The target is Required for excision 1-B domain containing, from Euteleostomi.

Target sequence: MSSPDVKSLVRRFYVLQAERVEAYKLFEEGHEAYLRTGPHYDFGHYRQLVHEITKAFCAISNEILEVKERLHRDFDRPDLSEHIEKLQRREKQKLELTAKLQLAKQSVQDHPDDEGCHEKVREIKQDIIKNKEALSEILQDFKYDSEEPE

Starting minibinder: NAEEKVDEALEKLVEKLKEDNKDNEDKAALLVVLYKLIVRAAKIVIRAIREGDPLVEYYEEKLESLLEYADEQSEAAREFAREVREIVREARQ

Structure prediction before any mutation:
């Protein structure tokens, strides 16, 4: 097999990002199903779901880090590598916020009259929106620089 | 088209999960999501084979770990895992 070039690494990056989006859809779907098992929550199967989804996110992240390193090391594209580094920090934050939101949503379901629980959900949703805006900007910069003719 | 075959294998398992859990459809839905993760892992392996990805053995190892989980859950899940292994093996030719 021939060595990858910059275009194939960029394509690989976008495939990995699409896989991450699919993983989030499954994570959200599974959490919603888990919440519907309340008040007798099926925590055992949900814990297995969290375990497996975490492994998927780690695998995707490790592959994106390899793309990042190759762009810098092998193709002298530190501009693209820096965008991916910024992306990875925001993606880590997104996963952390997603897990916090899941816990907060269960607290609302368990204590529906507690306004503090509802406020917590709203706060986390705002943090997620801000993080998504930052991700969008990073992805726009990456796209522009990856398509920029010399 | 190996990805379609994996989706079809999942559909068969989903019907059995709904049947086996007809008195707890929310548990069935949670179980379906777990098996969708296995389908995702299988599709990654299939794409890696098609594209000649040097990490294909790494992806196969991760898929096998998930299929071993399925082997332990039920006869239907074990049959699903067997089908996925066959589809991946056929994709390698």
């Amino acid at each position: 097999m021939s060595s990858p070039d910059v275009k194939s690494l960029v394509r690989r990056f976008y495939v990995l990002q699409a896989e991450r989006v699919e993983a989030y859809k499954l994570f959200e779907e599974g959490h919603e199903a888990y919440l519907r098992t309340g008040p007798h929550y099926d925590f055992g199967h949900y814990r297995q779901l969290v375990h497996e989804i975490t492994k998927a996110f780690c695998a995707i992240s490790n592959e994106i880090l390899e793309v990042k390193e190759r762009l810098h090391r092998d193709f002298d594209r530190p501009d693209l590598s820096e965008h991916i580094e910024k992306l990875q920090r925001r993606e880590k934050q997104k996963l952390e916020l997603t897990a916090k939101l899941q816990l907060a949503k269960q607290s609302v379901q368990d204590h529906p009259d507690d306004e503090g629980c509802h406020e917590k959900v709203r706060e986390i949703k705002q943090d997620i929106i801000k993080n998504k805006e930052a991700l969008s900007e990073i992805l726009q910069d990456f796209k522009y620089d990856s398509e920029e003719p010399e | 088209n190996a990805e379609e075959k994996v989706d079809e294998a999942l559909e068969k398992l989903v019907e059995k999960l709904k049947e086996d859990n007809k008195d707890n459809e929310d548990k069935a839905a949670l179980l379906v999501v777990l098996y969708k993760l296995i389908v995702r892992a299988a599709k990654i392996v299939i794409r890696a084979i098609r594209e000649g990805d040097p990490l294909v053995e790494y992806y196969e190892e991760k898929l096998e770990s998930l299929l071993e989980y399925a082997d332990e859950q039920s006869e239907a899940a074990r049959e699903f895992a067997r089908e996925v292994r066959e589809i991946v093996r056929e994709a390698r030719q």

All structures and changes in binding described here were predicted by computation, and none was measured.

## Trial 1: Position 37

With L to F at position 37, in its second helix, the binder was predicted to bind more tightly. The leucine had rested against target L26 and I53, and the phenylalanine kept both while reaching E52 and A56. The larger ring probably covered more of this mostly nonpolar patch. The variant became the parent sequence, the best design so far and the basis for the next change.

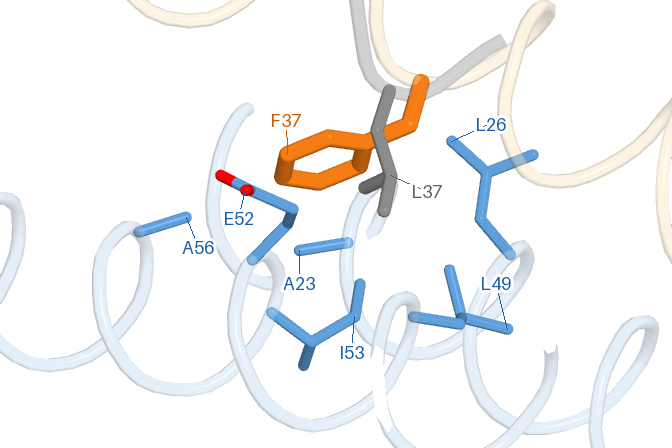
L to F at position 37 near target L26, E52, I53 and A56, with the old side chain gray, the new one orange and target residues blue. Dashes in these pictures mark polar contacts in a single prediction; a bond that most other predictions lack is treated as absent in the text.

## Trial 2: Position 36

K to R at position 36, also in helix 2, was predicted to make the design bind far more weakly. The lysine had lain against target L26 and formed a salt bridge with E29, whereas the variant could not be placed reliably. Arginine preserved the charge, so its greater length or broader tip may have been the difficulty. The lysine stayed.

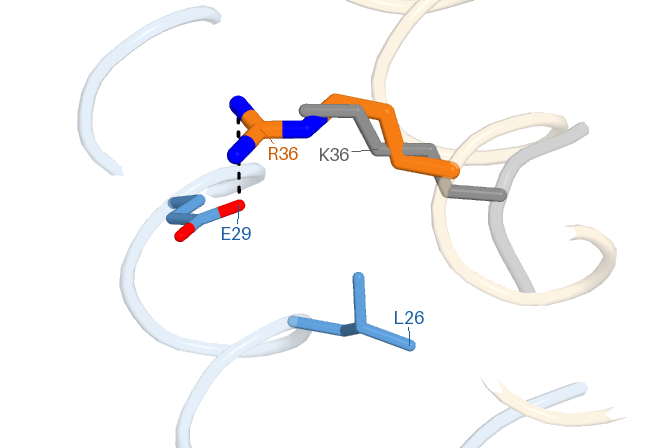
K to R at position 36, beside target L26 and E29.

## Trial 3: Position 34

After L to Y at position 34, in helix 2, the design was predicted to bind far more tightly. The tyrosine retained the leucine's contacts with target Q48 and L49 and extended to E52. An aromatic ring with a polar tip plausibly suited a surface where a leucine sat among polar side chains. This change was carried forward.

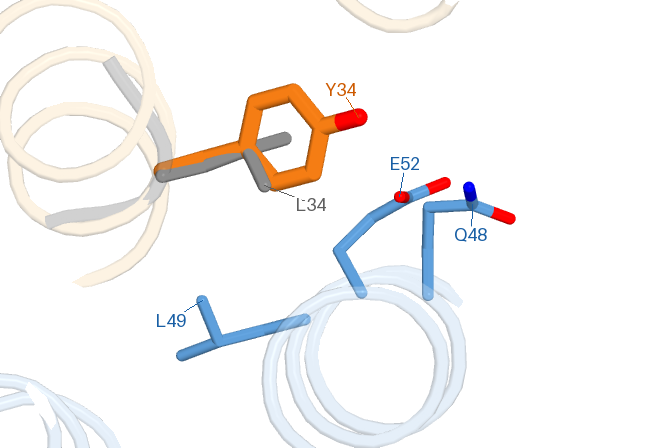
L to Y at position 34, with target Q48, L49 and E52.

## Trial 4: Positions 28, 37, 38 and 57

This trial combined A to I at position 28, F to L at position 37 and I to V at position 38, all in helix 2, with E to D at position 57 in helix 3. The result was predicted to bind more tightly and became the parent sequence.

The contacts did not explain the gain. Positions 28, 38 and 57 had no persistent contact with the target before or after, and the restored leucine touched target L26, E52 and I53 but gave up A56. Elsewhere, binder D26 lost target T37, binder Y34 lost target L49, and binder R40 lost a hydrogen bond to the backbone of target E19. No single change could be credited.

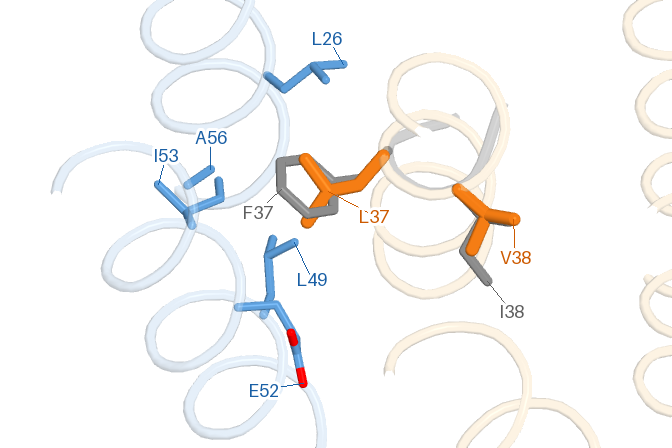
F to L at position 37 and I to V at position 38, with target L26, E52, I53 and A56.

## Trial 5: Positions 34, 44, 69 and 73

Y to W at position 34 and I to L at position 44, in helix 2, came with Y to F at position 69 and Q to N at position 73, in helix 3. The variant was predicted to bind far more weakly and was dropped. In the parent sequence, binder Y34 met target Q48 and E52, I44 met target E19, Y69 met target Q48, and Q73 grazed target H45. No dependable complex emerged afterward, so the loss could not be traced to any one of these seemingly mild changes.

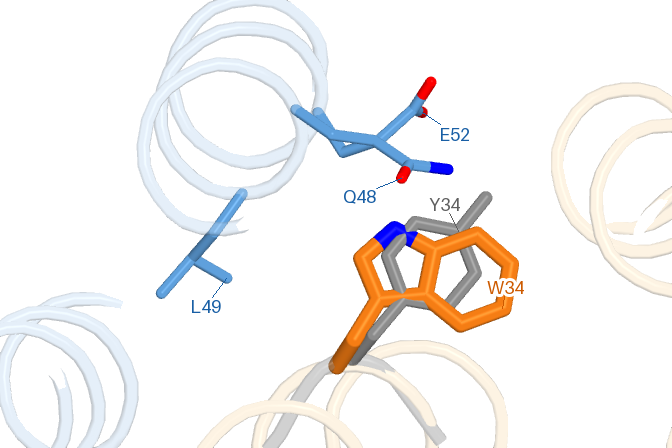
Y to W at position 34, near target Q48, L49 and E52.

## Trial 6: Positions 6, 33, 34 and 88

The changes were V to L at position 6, V to I at position 33, Y to I at position 34 and V to I at position 88. Predicted binding was much weaker, and none was kept. Binder V6 and V88, in helices 1 and 4, had made no lasting target contact. In helix 2, V33 had nestled among target L26, E29, G30 and L49, and Y34 had lain on target Q48 and E52. Crowding near the glycine or loss of the ring could have been responsible, but the variant's placement was too uncertain to tell.

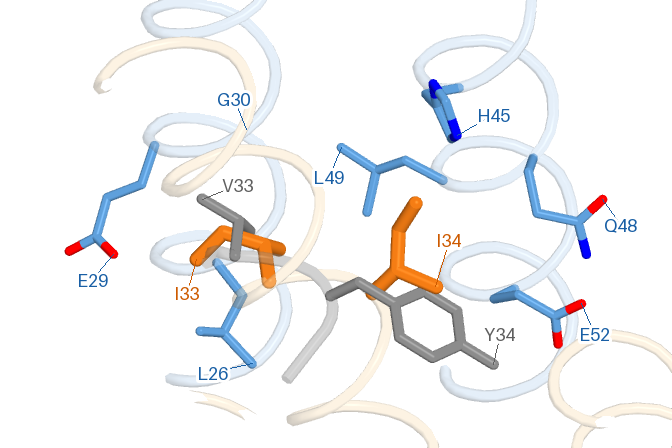
V to I at position 33 and Y to I at position 34, with target L26, E29, G30, Q48, L49 and E52.

## Trial 7: Position 26

D to F at position 26, early in helix 2, gave a design predicted to bind far more weakly. The aspartate had formed a salt bridge with target R36, and the variant found no convincing position on the target. Putting a bulky, nonpolar ring at this charged site was the likely problem. The aspartate was retained.

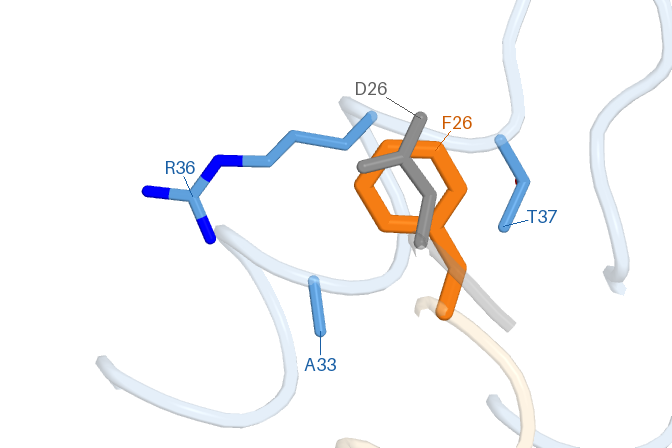
D to F at position 26, near target A33, R36 and T37.

## Trial 8: Position 66

L to M at position 66, in helix 3, left predicted binding essentially unchanged. Both side chains leaned on target E52, suggesting that a flexible nonpolar residue of similar size could do the same job. The parent sequence kept its leucine.

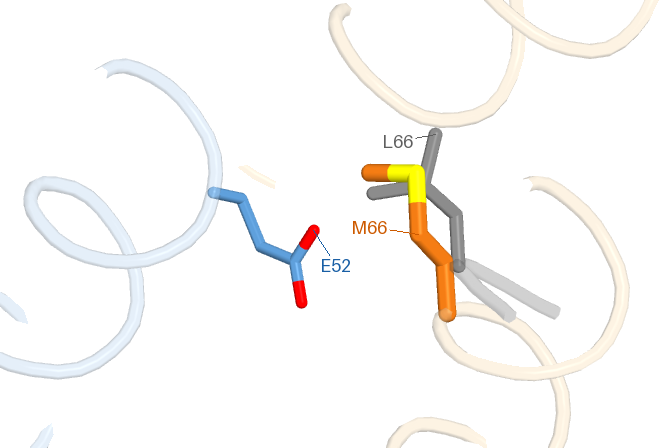
L to M at position 66, beside target E52.

## Trial 9: Position 58

With Y to W at position 58, in helix 3, the binder was predicted to bind more weakly. Either ring only brushed target A59 and E63, so the contacts offered no explanation, beyond showing that the extra bulk gained nothing there. The change was discarded.

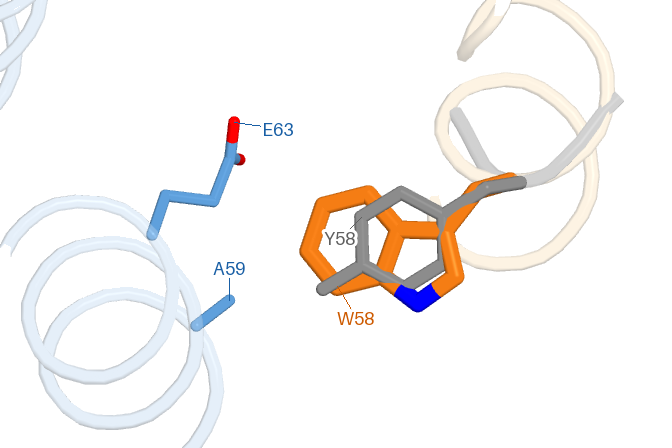
Y to W at position 58, with target A59 and E63.

## Trial 10: Positions 29, 30, 59 and 66

Helix 2 received A to L at position 29 and L to I at position 30, and helix 3 received Y to T at position 59 and L to I at position 66. This design was predicted to bind much more weakly and was set aside.

Binder L30 had been surrounded by target G30, Y34, D42, H45 and Y46, and binder Y59 had hydrogen-bonded to target R12 and E63. A29 had skimmed target A33 and R36, while L66 lay against target E52. Threonine was probably too short to replace the tyrosine's bonds, and isoleucine may have fitted poorly at position 30. Without a trustworthy model of the complex or separate variants, neither idea could be confirmed.

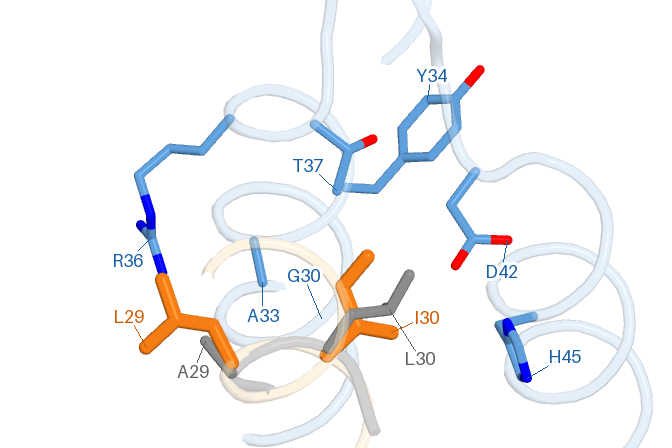
L to I at position 30 and A to L at position 29, overlaid on the earlier design's pose, near target G30, A33, Y34, R36, D42 and H45.

## Trial 11: Position 37

L to R at position 37 weakened predicted binding sharply. The leucine had sat against target L26, E52 and I53, and with arginine no clear binding arrangement emerged. Although E52 offered an opposite charge, placing a charged group between nonpolar side chains was probably too costly. The parent sequence stood.

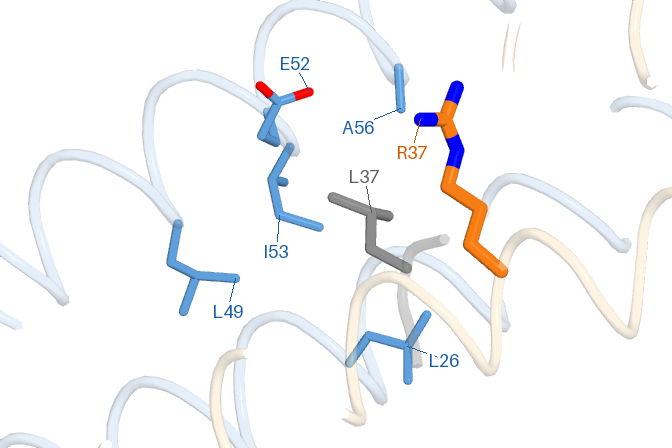
L to R at position 37, among target L26, L49, E52 and I53.

## Trial 12: Position 36

The design with K to N at position 36 was predicted to bind far more weakly and was not kept. The lysine had run along target L26 and E29, pairing with the glutamate's charge. Asparagine, shorter and neutral, could not supply that salt bridge, a plausible cause even though the new contacts could not be modelled reliably.

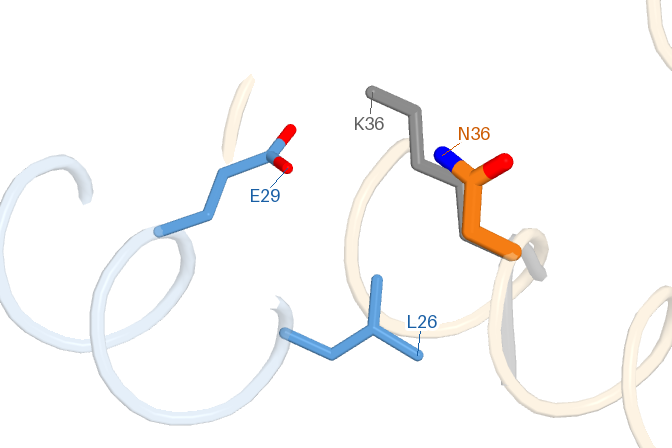
K to N at position 36, overlaid on the earlier design's pose, with target L26 and E29.

## Trial 13: Position 36

K to R at position 36 came up again, now in the newer parent sequence, and was once more predicted to bind far more weakly. This time contacts could be read. The arginine touched target L26 and kept the salt bridge to E29, but lost the lysine's packing against that glutamate. Binder R40 meanwhile gained packing on target E19 and a hydrogen bond to its backbone. These shifts hardly accounted for so large a loss, but the trials at this position suggested that lysine's shape mattered as well as its charge. Lysine remained.

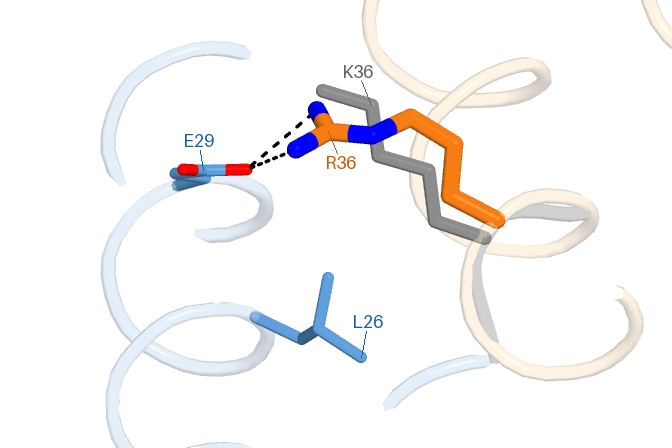
K to R at position 36, next to target L26 and E29.

## Trial 14: Positions 29, 36, 65 and 66

A to Q at position 29, K to S at position 36, S to W at position 65 and L to Y at position 66 were made together. The variant was predicted to bind much more weakly and was rejected. In helix 2, it enlarged the peripheral A29 and removed the salt bridge to target E29. In helix 3, large rings replaced S65, which had hydrogen-bonded to target K55, and L66, which had touched target E52. The complex was poorly defined, and losing the lysine was only one possible cause.

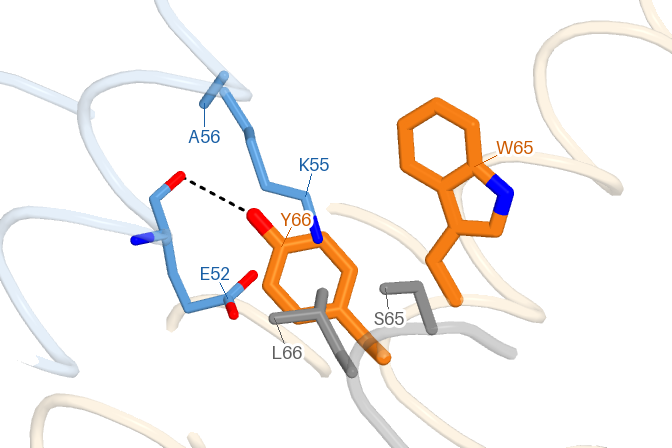
L to Y at position 66 and S to W at position 65, near target E52, K55 and A56.

## Trial 15: Position 28

After I to G at position 28, in helix 2, the design was predicted to bind about as tightly as before. Neither residue engaged the target consistently. Since the side chain could be removed with little effect, the isoleucine was probably not essential to the gain in trial 4, though it stayed in the parent sequence.

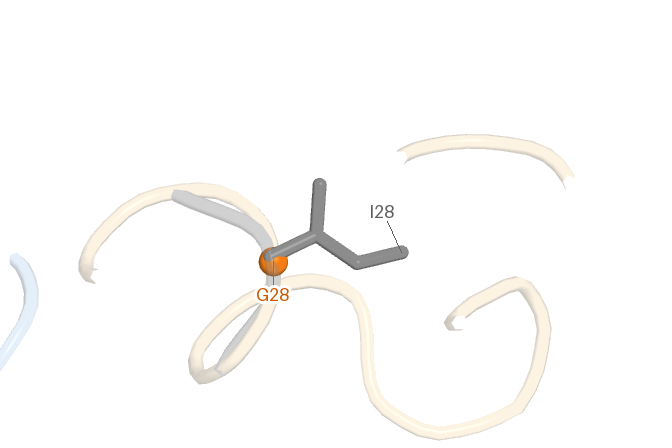
I to G at position 28, with no target residue near enough to draw.

## Trial 16: Positions 27, 31, 33 and 55

K to A at position 27, L to M at position 31 and V to I at position 33, in helix 2, were joined by L to V at position 55, in a loop. Predicted binding fell steeply, and the set was dropped. Binder L31 had rested on target H45, and V33 had fitted against target G30 and its neighbours. K27 had only glancing contact with target T37, D42 and H45, as did L55 with target R12. The variant could not be positioned with confidence. Isoleucine at position 33, shared with trial 6, was a suspect but was never tested alone.

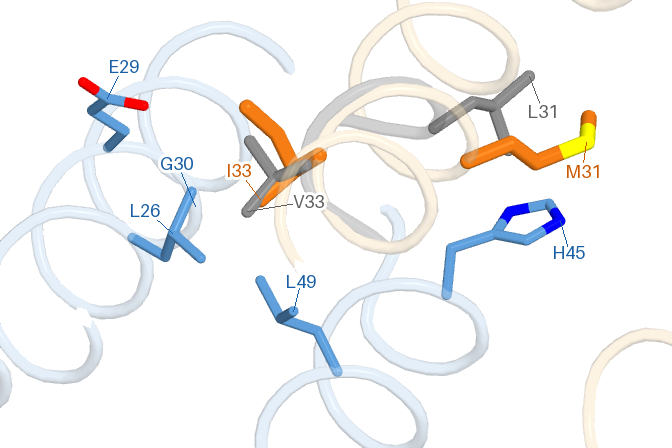
V to I at position 33 and L to M at position 31, with target L26, E29, G30, H45 and L49.

## Trial 17: Position 37

L to V at position 37 made no appreciable difference to predicted binding and was not adopted. The valine held on to target L26 and I53 but no longer reached E52, while binder R40 picked up contact with target L26. Taken with phenylalanine and arginine, this suggested that nonpolar character mattered more here than exact size.

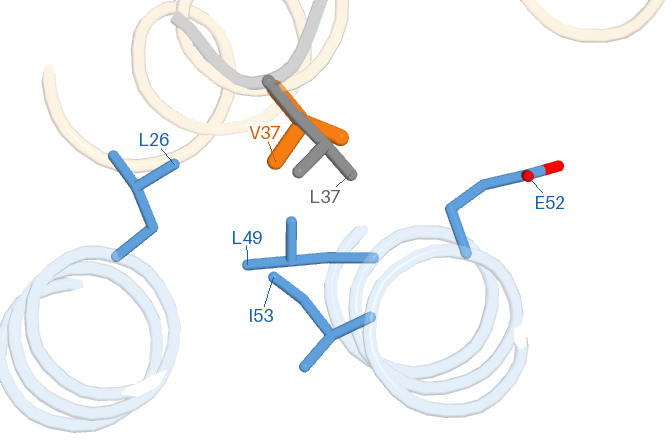
L to V at position 37, among target L26, L49, E52 and I53.

## Trial 18: Position 26

With D to E at position 26, the binder was predicted to bind much as before. The glutamate touched target R36 and T37 without the aspartate's salt bridge, and binder R40 gained contact with target L26. The bridge itself thus seemed dispensable, at least when the side chain stayed acidic. The aspartate was kept.

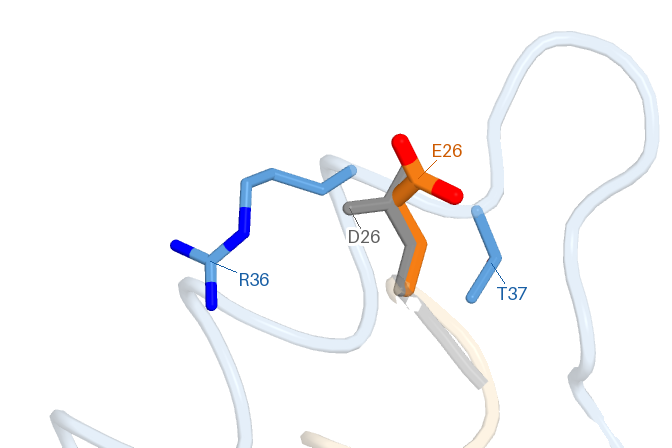
D to E at position 26, beside target R36 and T37.

## The final design

The best design came from trial 4 and was predicted to bind far more tightly than the start, with a confidently modelled interface. It carried A to I at position 28, L to Y at position 34, I to V at position 38 and E to D at position 57, while position 37 had returned to leucine.

Final sequence: NAEEKVDEALEKLVEKLKEDNKDNEDKIALLVVYYKLVVRAAKIVIRAIREGDPLVDYYEEKLESLLEYADEQSEAAREFAREVREIVREARQ

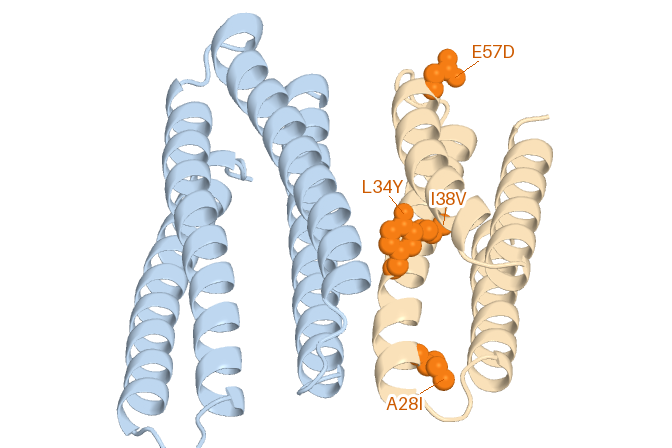
The whole final complex, with the target pale blue, the binder pale orange and side chains that differ from the start as orange spheres.

## What this target wants

The predictions favored a nonpolar core along binder helix 2: L30 among target G30, Y34, H45 and Y46, L31 on target H45, and V33 and L37 around target L26. Position 37 accommodated valine, leucine or phenylalanine, with phenylalanine ahead of leucine in their only direct comparison. The clearest single gain came from tyrosine at position 34, against target Q48 and E52.

Around that core, the predictions favored lysine specifically at position 36, paired with target E29, and an acidic residue at position 26, facing target R36. On helix 3, leucine and methionine served equally at position 66. The final model also had Y59 hydrogen-bonded to target R12 and E63, and S65 to target K55, although neither was tested alone.

The changes to avoid, by these predictions, were arginine at position 37, arginine or asparagine at 36, phenylalanine at 26 and, less severely, tryptophan at 58. Isoleucine at 33 and replacements for the tyrosine at 34 also called for caution, but the evidence against them came only from combined changes.